# Changing a nanobody against a C-type lysozyme inhibitor domain

The surface covered by this nanobody was a patch of β-strands and neighbouring loops, with exposed aromatic rings among charged and polar side chains. It belonged to a C-type lysozyme inhibitor domain-containing protein from Gammaproteobacteria. All structures and shifts in binding were computed, and none was measured.

Target sequence: MKHAKLFLLGAGALTLLSGCELGAGKLGVTGGDSVTYLCEQNKKVQVRYFSLSDDSLNFIKLALPDGKDYTLPQAVSASGARYTDDHEVVWWNKGKEGFVEMRDQEGEWQSLYNACKEQ

Starting nanobody: QWQLVESGGGLVQAGGSLRLSCTASGFTFSDYDMGWYRQTAGNEREWVAFIFIGGIKVLADSVKGRFTISRDNAKNTVYLQMNSLKPEDTAVYYCATALEDGLPFSSEGLYWGQGTPVTVSS

A model of the two together, with the target as the first chain:
């Protein structure tokens, strides 16, 4: 006798409860509200801040004015929050402020969007 | 008890150079981010450059390529090297450190030095 037959008529609520309980253990993503920052020379940077549902990781989606987009995990920082791939780009944030660094063709970090302030 | 003392300001002709120094006392200098700001008459203080304890440096677009910021933790001193000076660089220059909740670009929650005047003649 298969348990699936028992669930078709009276198991709708039980299947929903079982589905919800199975889903309750899933790792999810929270956050995602977009924040727009106005930087020097009227450049705009958009950042969406995310966390895993168990708080094990914070990360962002960074959208630059030139159309480049990045997904960056939070890294260790002595002051503020630093989000980076350790290769191409850094978003640094403290309170309602931030800046973007990018690696140039010589491999040197250059600040690209400075004095960014949340709108 | 905290002190920030700026020096090295003065009068210089356009195209010239100056090196500003800011010596700190009363706190563990190597634990704090440091910055330079400037103020022209009738205006708010404007961020110029900032150096983080991790060594990251950020300069305002108006001074990139002309100014350099550096620090010497052994001497409790932050420097602003100003090259290719222009008359619009004329201002009182202030050293500052960000407190716990300080916002360097909004100039909020900073501890300020006394300032050193810089005049760039045309």
């Amino acid at each position: 006798m298969k348990h699936a037959k028992l669930f078709l008529l009276g198991a709708g609520a039980l299947t929903l409860l079982s589905g919800c309980e199975l889903g309750a253990g899933k790792l999810g993503v929270t956050g995602g509200d977009s924040v727009t920052y106005l930087c020097e020379q009227n450049k705009k940077v958009q950042v969406r801040y995310f966390s895993l549902s168990d708080d094990s990781l914070n990360f962002i989606k960074l959208a630059l004015p030139d159309g480049k987009d990045y997904t960056l995990p939070q890294a260790v920082s002595a002051s503020g929050a630093r989000y980076t791939d350790d290769h191409e780009v850094v978003w640094w944030n403290k309170g309602k402020e931030g800046f973007v660094e990018m690696r140039d063709q010589e491999g040197e970090w250059q600040s690209l969007y400075n004095a960014c302030k949340e709108q | 008890q905290w002190q920030l003392v700026e020096s090295g300001g003065g009068l210089v002709q356009a195209g010239g150079s100056l090196r500003l120094s800011c010596t700190a006392s009363g706190f563990t200098f190597s634990d704090y981010d440091m910055g330079w700001y400037r103020q022209t008459a009738g205006n708010e203080r404007e961020w110029v450059a900032f150096i983080f304890i991790g060594g990251i440096k950020v300069l305002a677009d108006s001074v990139k390529g002309r100014f350099t910021i550096s620090r010497d933790n052994a001497k409790n001193t932050v420097y602003l090297q100003m090259n290719s000076l222009k008359p619009e660089d004329t201002a009182v220059y202030y050293c500052a450190t960000a407190l716990e909740d300080g916002l360097p670009f909004s100039s909020e929650g900073l501890y300020w030095g006394q300032g050193t005047p810089v005049t760039v003649s045309s």

Residues were numbered sequentially along each chain, with no antibody scheme. Initially the binder's CDR2 lay against target W92 and F99, its CDR3 ran past target K94, E97 and A115, and its framework reached target E40, Q41 and N114. Each step altered the template, meaning the best design up to that point.

1. The variant with F52→L in CDR2 and P104→I in CDR3 was predicted to be affinity-enhancing. Leucine kept the phenylalanine's contacts with target W92 and F99. Where proline had only grazed target E97, isoleucine made a backbone hydrogen bond to it and reached W92, although binder L103 left target K94. The closer fit at 104 may have helped, but neither change was tested alone. Both entered the template.

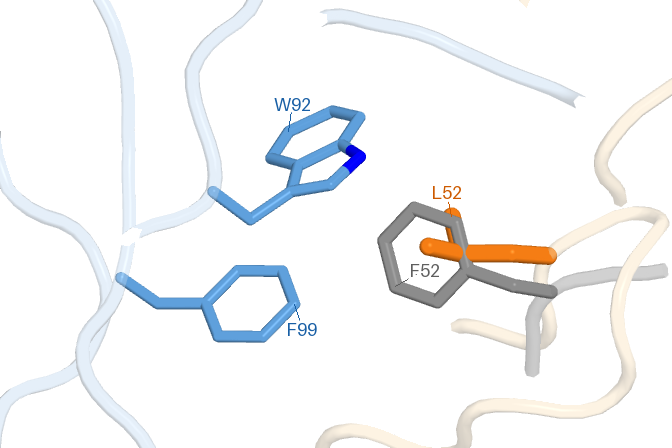
Binder F52→L beside target W92 and F99, with the old side chain gray, the new one orange and target residues blue. These views use one predicted model apiece and draw its polar contacts as dashes; the text follows the consensus of the predictions, so the two can differ.

2. Together, I56→T in CDR2 and I104→M seemed to enhance predicted affinity. Threonine kept target F99 and added W92, while methionine gave up W92 and merely brushed E97. Binder D33 traded its hydrogen bond with target S79 for a salt bridge to K94, binder W47 exchanged target A115 for E40, and binder L59 lost its bond to target N114. These scattered shifts singled out no cause. Both changes were carried forward.

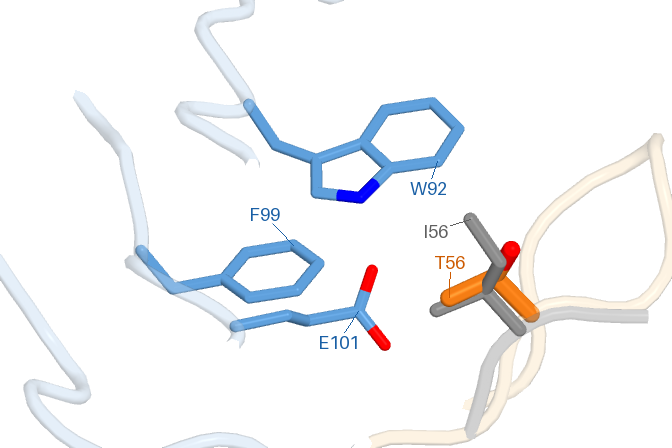
Binder I56→T beside target W92, F99 and E101.

3. After L52→Y and the CDR3 change D101→W, the binder showed a large loss in predicted affinity. Leucine had rested on target W92 and F99, and aspartate had lightly touched K94 and G95. The variant could not be placed reliably, so crowding by the larger rings and loss of the negative charge were only possible explanations. The template stayed.

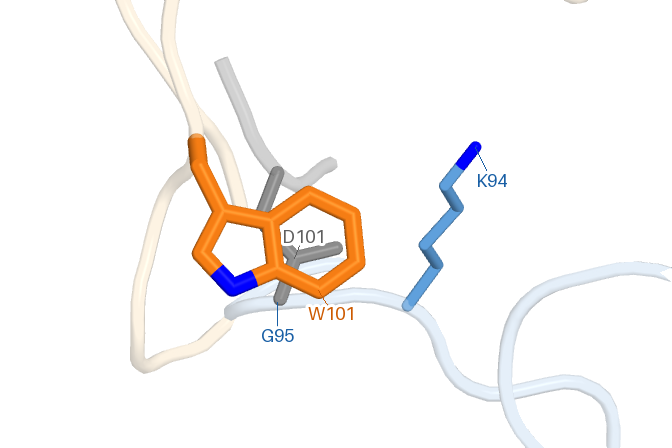
Binder D101→W laid onto the template's pose, near target K94 and G95.

4. The modelled interaction of the G102→S variant lost strength against the template, which was kept. This CDR3 glycine had skimmed target K94, G95 and E97, and serine still skimmed K94 and E97. Glycine allows backbone shapes that other residues resist, so the loop may have needed that freedom.

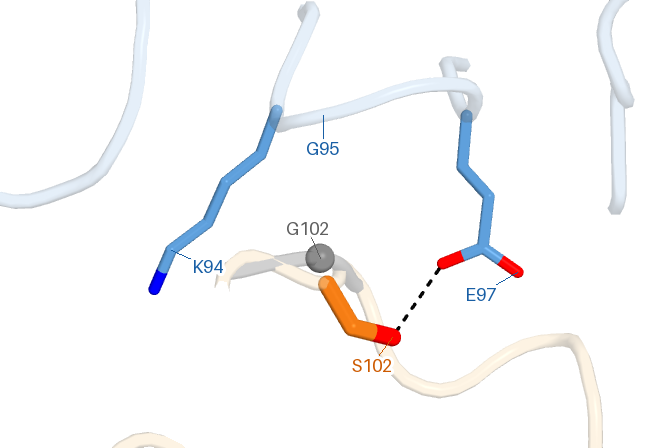
Binder G102→S beside target K94, G95 and E97.

5. The pairing of I53→R in CDR2 with F105→D in CDR3 was computed to be strongly affinity-reducing and was dropped. Isoleucine had lain against target A78 and S79, and phenylalanine across E97, F99, N114 and A115. No dependable complex emerged. Replacing a broad ring with a negative charge near target E97 was plausibly costly, though the arginine could also have contributed.

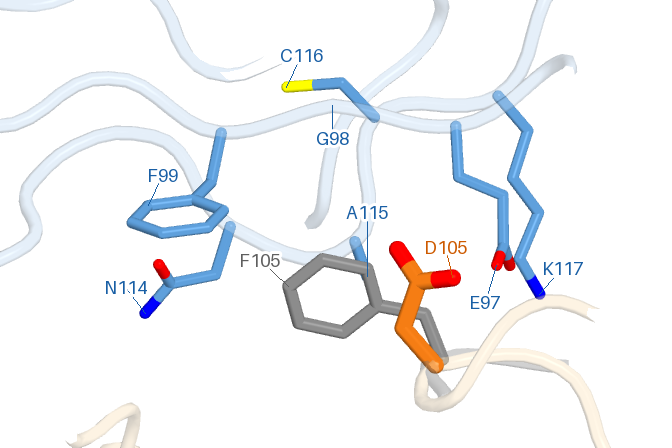
Binder F105→D laid onto the template's pose, with target E97, F99, N114 and A115 among its neighbours.

6. Combining V58→Y in CDR2 with D101→Y appeared to diminish predicted affinity sharply. The compact valine had sat against target F99, and the aspartate near K94 and G95. Either site may have lacked room for tyrosine, but the variant's position was too uncertain to tell. Neither change was kept.

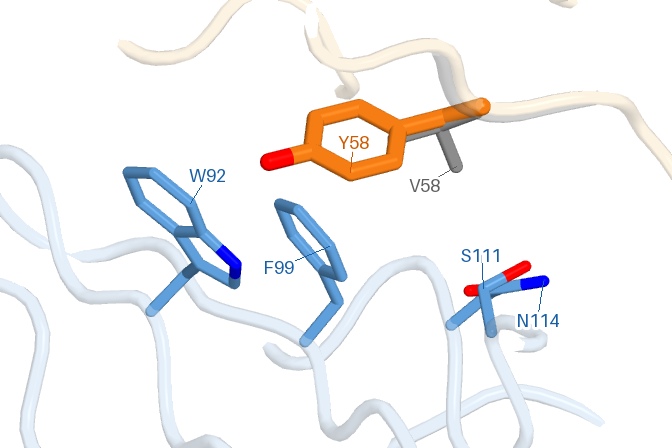
Binder V58→Y laid onto the template's pose, near target W92, F99, S111 and N114.

7. With G102→A, the binder showed a loss in expected affinity relative to the template. Alanine kept only a faint touch on target K94. Binder D101 gained a salt bridge to that lysine, while binder W47 let go of target E40. That even a methyl group was unfavourable supported the idea that this loop needed glycine, which stayed.

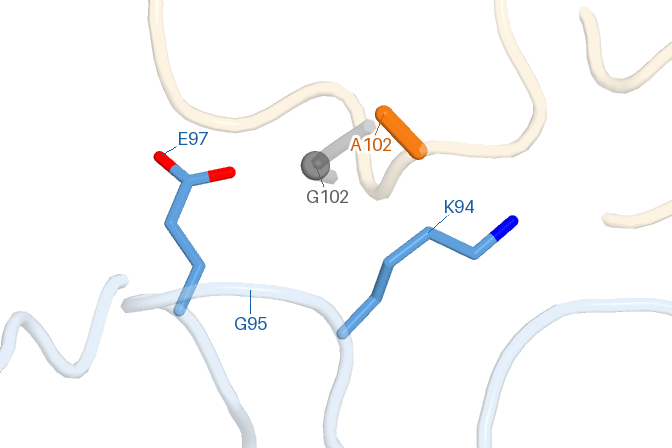
Binder G102→A beside target K94, G95 and E97.

8. With L103→N and F105→T, both in CDR3, the computed interaction lost much of its strength. Leucine had nestled against target K94, E97, G98 and F99, with a backbone hydrogen bond to E97, and phenylalanine had covered the adjoining surface. The polar replacements probably buried that area less well, although no trustworthy structure showed it. The template stood.

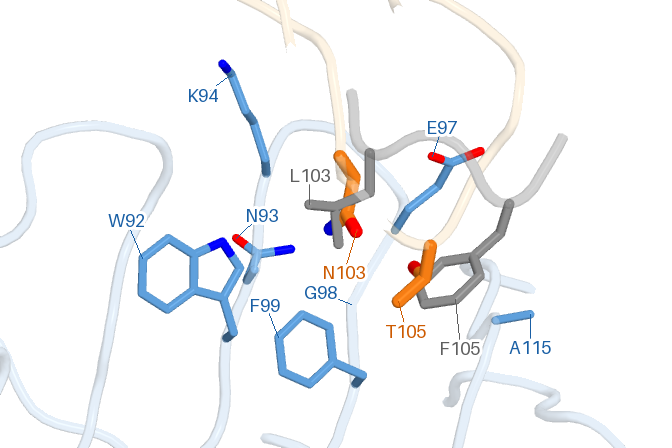
Binder L103→N and F105→T amid target residues including W92, K94, E97 and F99.

9. On its own, L103→K was predicted to be a strongly affinity-reducing change and was discarded. The variant found no convincing placement, but this time the loss could be assigned to position 103. Lysine might have paired with target E97; more likely, its charge was poorly suited to the leucine's place beside target K94 and F99.

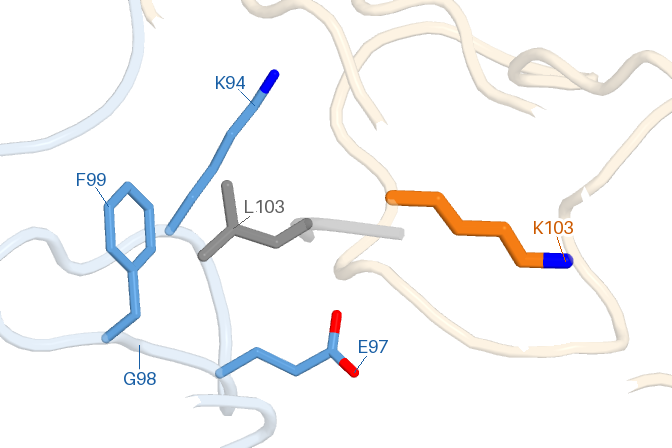
Binder L103→K laid onto the template's pose, near target K94, E97, G98 and F99.

10. D33→E in CDR1, made with F105→S, seemed to diminish modelled affinity greatly. Aspartate had formed the salt bridge to target K94, and glutamate offered the same charge on a longer arm. Serine removed the ring that had covered target F99 and A115. That looked the more drastic change, but the two were not separated and the new contacts were uncertain. Both were dropped.

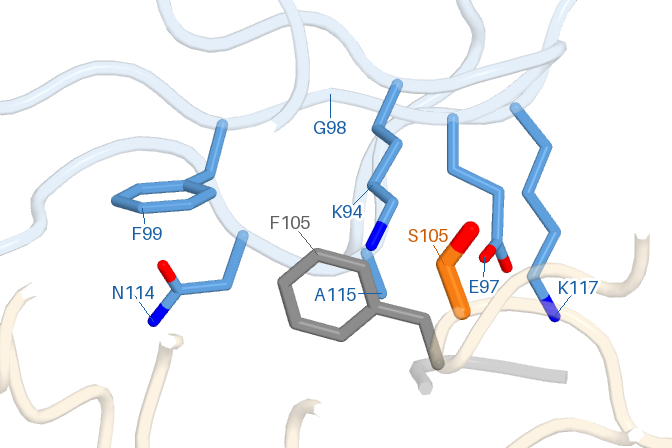
Binder F105→S laid onto the template's pose, near target residues including E97, F99, N114 and A115.

11. After L103→S and F105→Y, predicted affinity fell far below that of the template, which was retained. Serine hydrogen-bonded to target E97 but lost all of the leucine's packing. Tyrosine lay against target E97 and A115 and hydrogen-bonded to both, yet no longer covered F99 or N114. New polar bonds apparently did not repay the lost nonpolar contact.

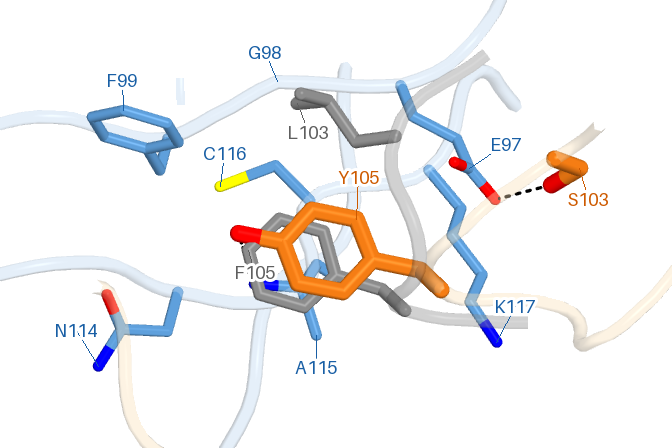
Binder L103→S and F105→Y with target E97 to F99 and N114 to K117.

12. The interaction of the variant carrying L103→H and S106→Y in CDR3 was predicted to weaken severely. Histidine put a polar ring where leucine had fitted against the target, and tyrosine added bulk where serine had made a backbone hydrogen bond to target E97. Either could have unseated the loop, and no reliable arrangement distinguished them. The template was unchanged.

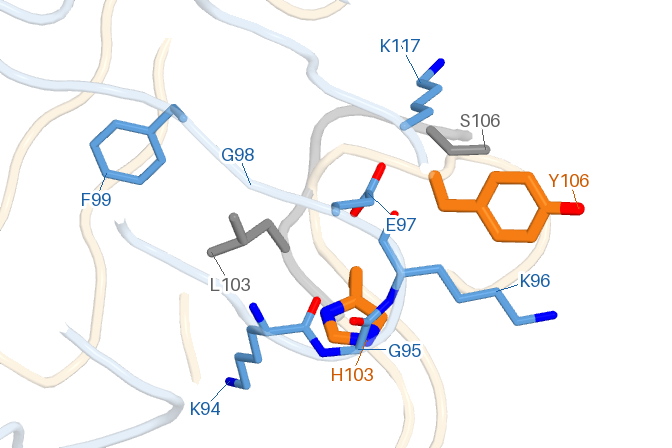
Binder L103→H and S106→Y laid onto the template's pose, near target K94 to F99 and K117.

13. D101→H alone was computed to be a strongly affinity-reducing change, with no credible bound structure, and was set aside. The aspartate's slight contact with target K94 and G95 did not explain so large an effect. Its charge may have attracted the lysine, or its side chain may have helped shape CDR3. Either would also fit the losses with tryptophan and tyrosine here.

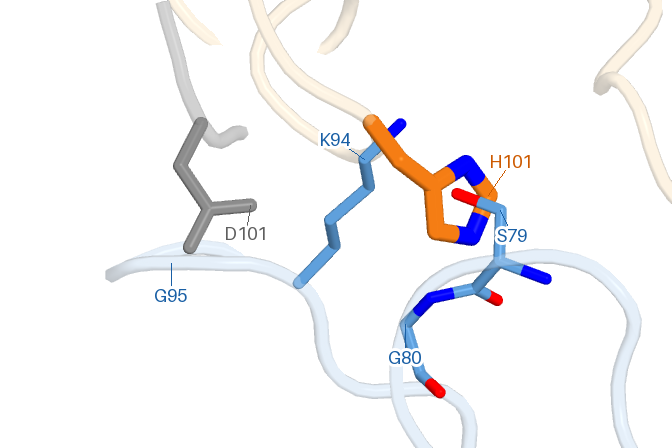
Binder D101→H laid onto the template's pose, near target S79, G80, K94 and G95.

14. F105→Y by itself appeared to diminish predicted affinity. Tyrosine met the same target residues as phenylalanine, namely E97, F99, N114 and A115, while binder W47 stopped packing against target E40. The contacts offered little explanation, though the added hydroxyl may have been awkward to bury. Phenylalanine remained in the template.

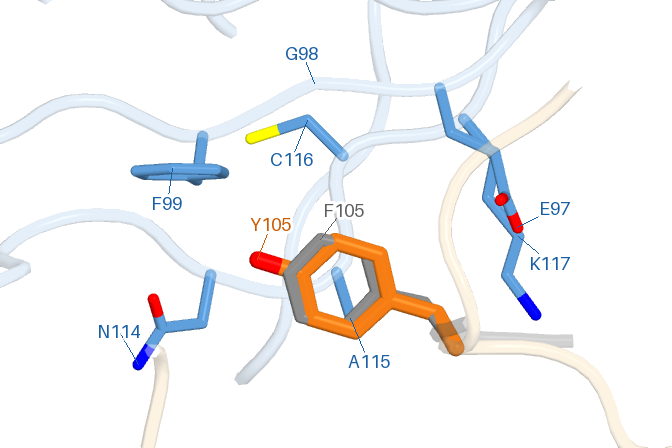
Binder F105→Y beside target E97 to F99 and N114 to K117.

15. After D31→L in CDR1 and L99→P in CDR3, the binder showed approximate parity with the template in predicted affinity. Neither position touched the target consistently before or after, which probably explained why such different chemistry was tolerated. Binder W47 picked up target A115, but the changes were not adopted.

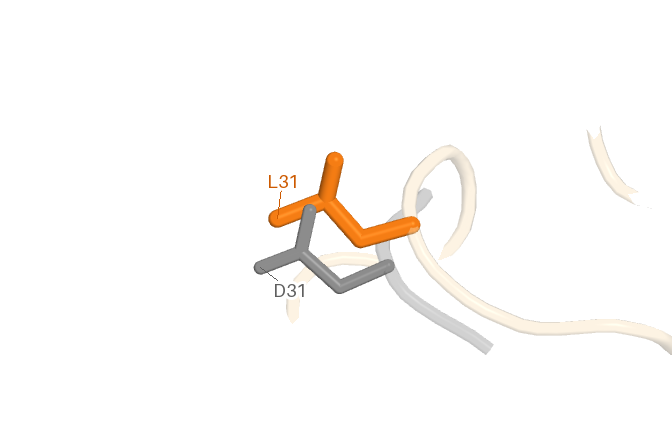
Binder D31→L, with no target residue close enough to be drawn.

16. With A98→V in CDR3, the modelled interaction gained strength over the template. Alanine had made no lasting target contact, and valine only just reached target K94. Binder D33 switched from K94 back to target S79, binder W47 left target E40 for A115, and binder V58 met target N114. The branched side chain may have acted indirectly, by bracing the base of the loop. The change was kept.

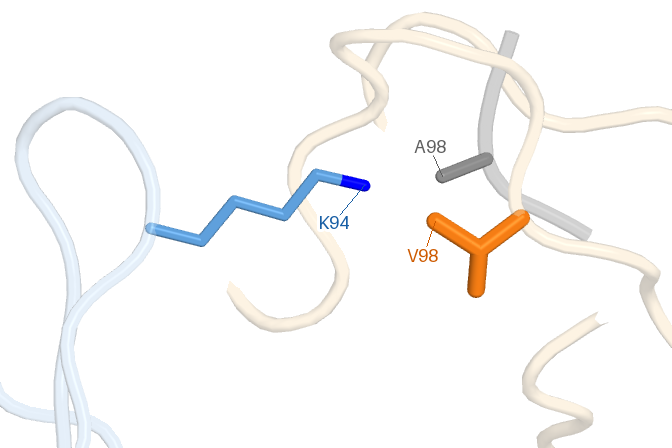
Binder A98→V beside target K94.

The best design overall came from step 16. It differed from the start by F52→L, I56→T, A98→V and P104→M, and was predicted to bind far better, with moderate confidence in its modelled interface.

Final nanobody: QWQLVESGGGLVQAGGSLRLSCTASGFTFSDYDMGWYRQTAGNEREWVAFILIGGTKVLADSVKGRFTISRDNAKNTVYLQMNSLKPEDTAVYYCATVLEDGLMFSSEGLYWGQGTPVTVSS

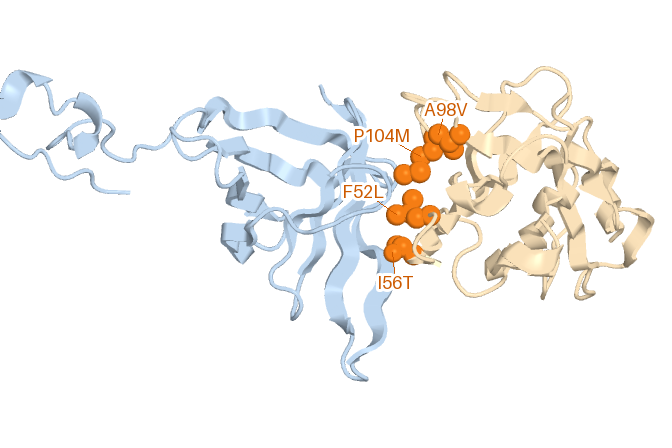
The whole final complex, with the target pale blue, the binder pale orange and side chains that differ from the start as orange spheres.

For this target, the predictions favoured nonpolar cover over its W92 and F99, bordered by hydrogen bonds. In the final binder, L52, T56, V58, M104 and F105 supplied that cover, although the changes at 52, 56 and 104 were only tested in pairs. Binder residues 104 to 106 made backbone hydrogen bonds to target E97, while binder D33 bonded to target S79 and binder D61 to target Q41 and N114.

The clearest preferences lay in the binder's CDR3: valine over alanine at 98, aspartate at 101, glycine at 102, leucine at 103 and phenylalanine at 105. The predictions disfavoured variants with a ring at 101, even a small side chain at 102, or polar or charged replacements at 103 and 105, down to one added hydroxyl on the phenylalanine.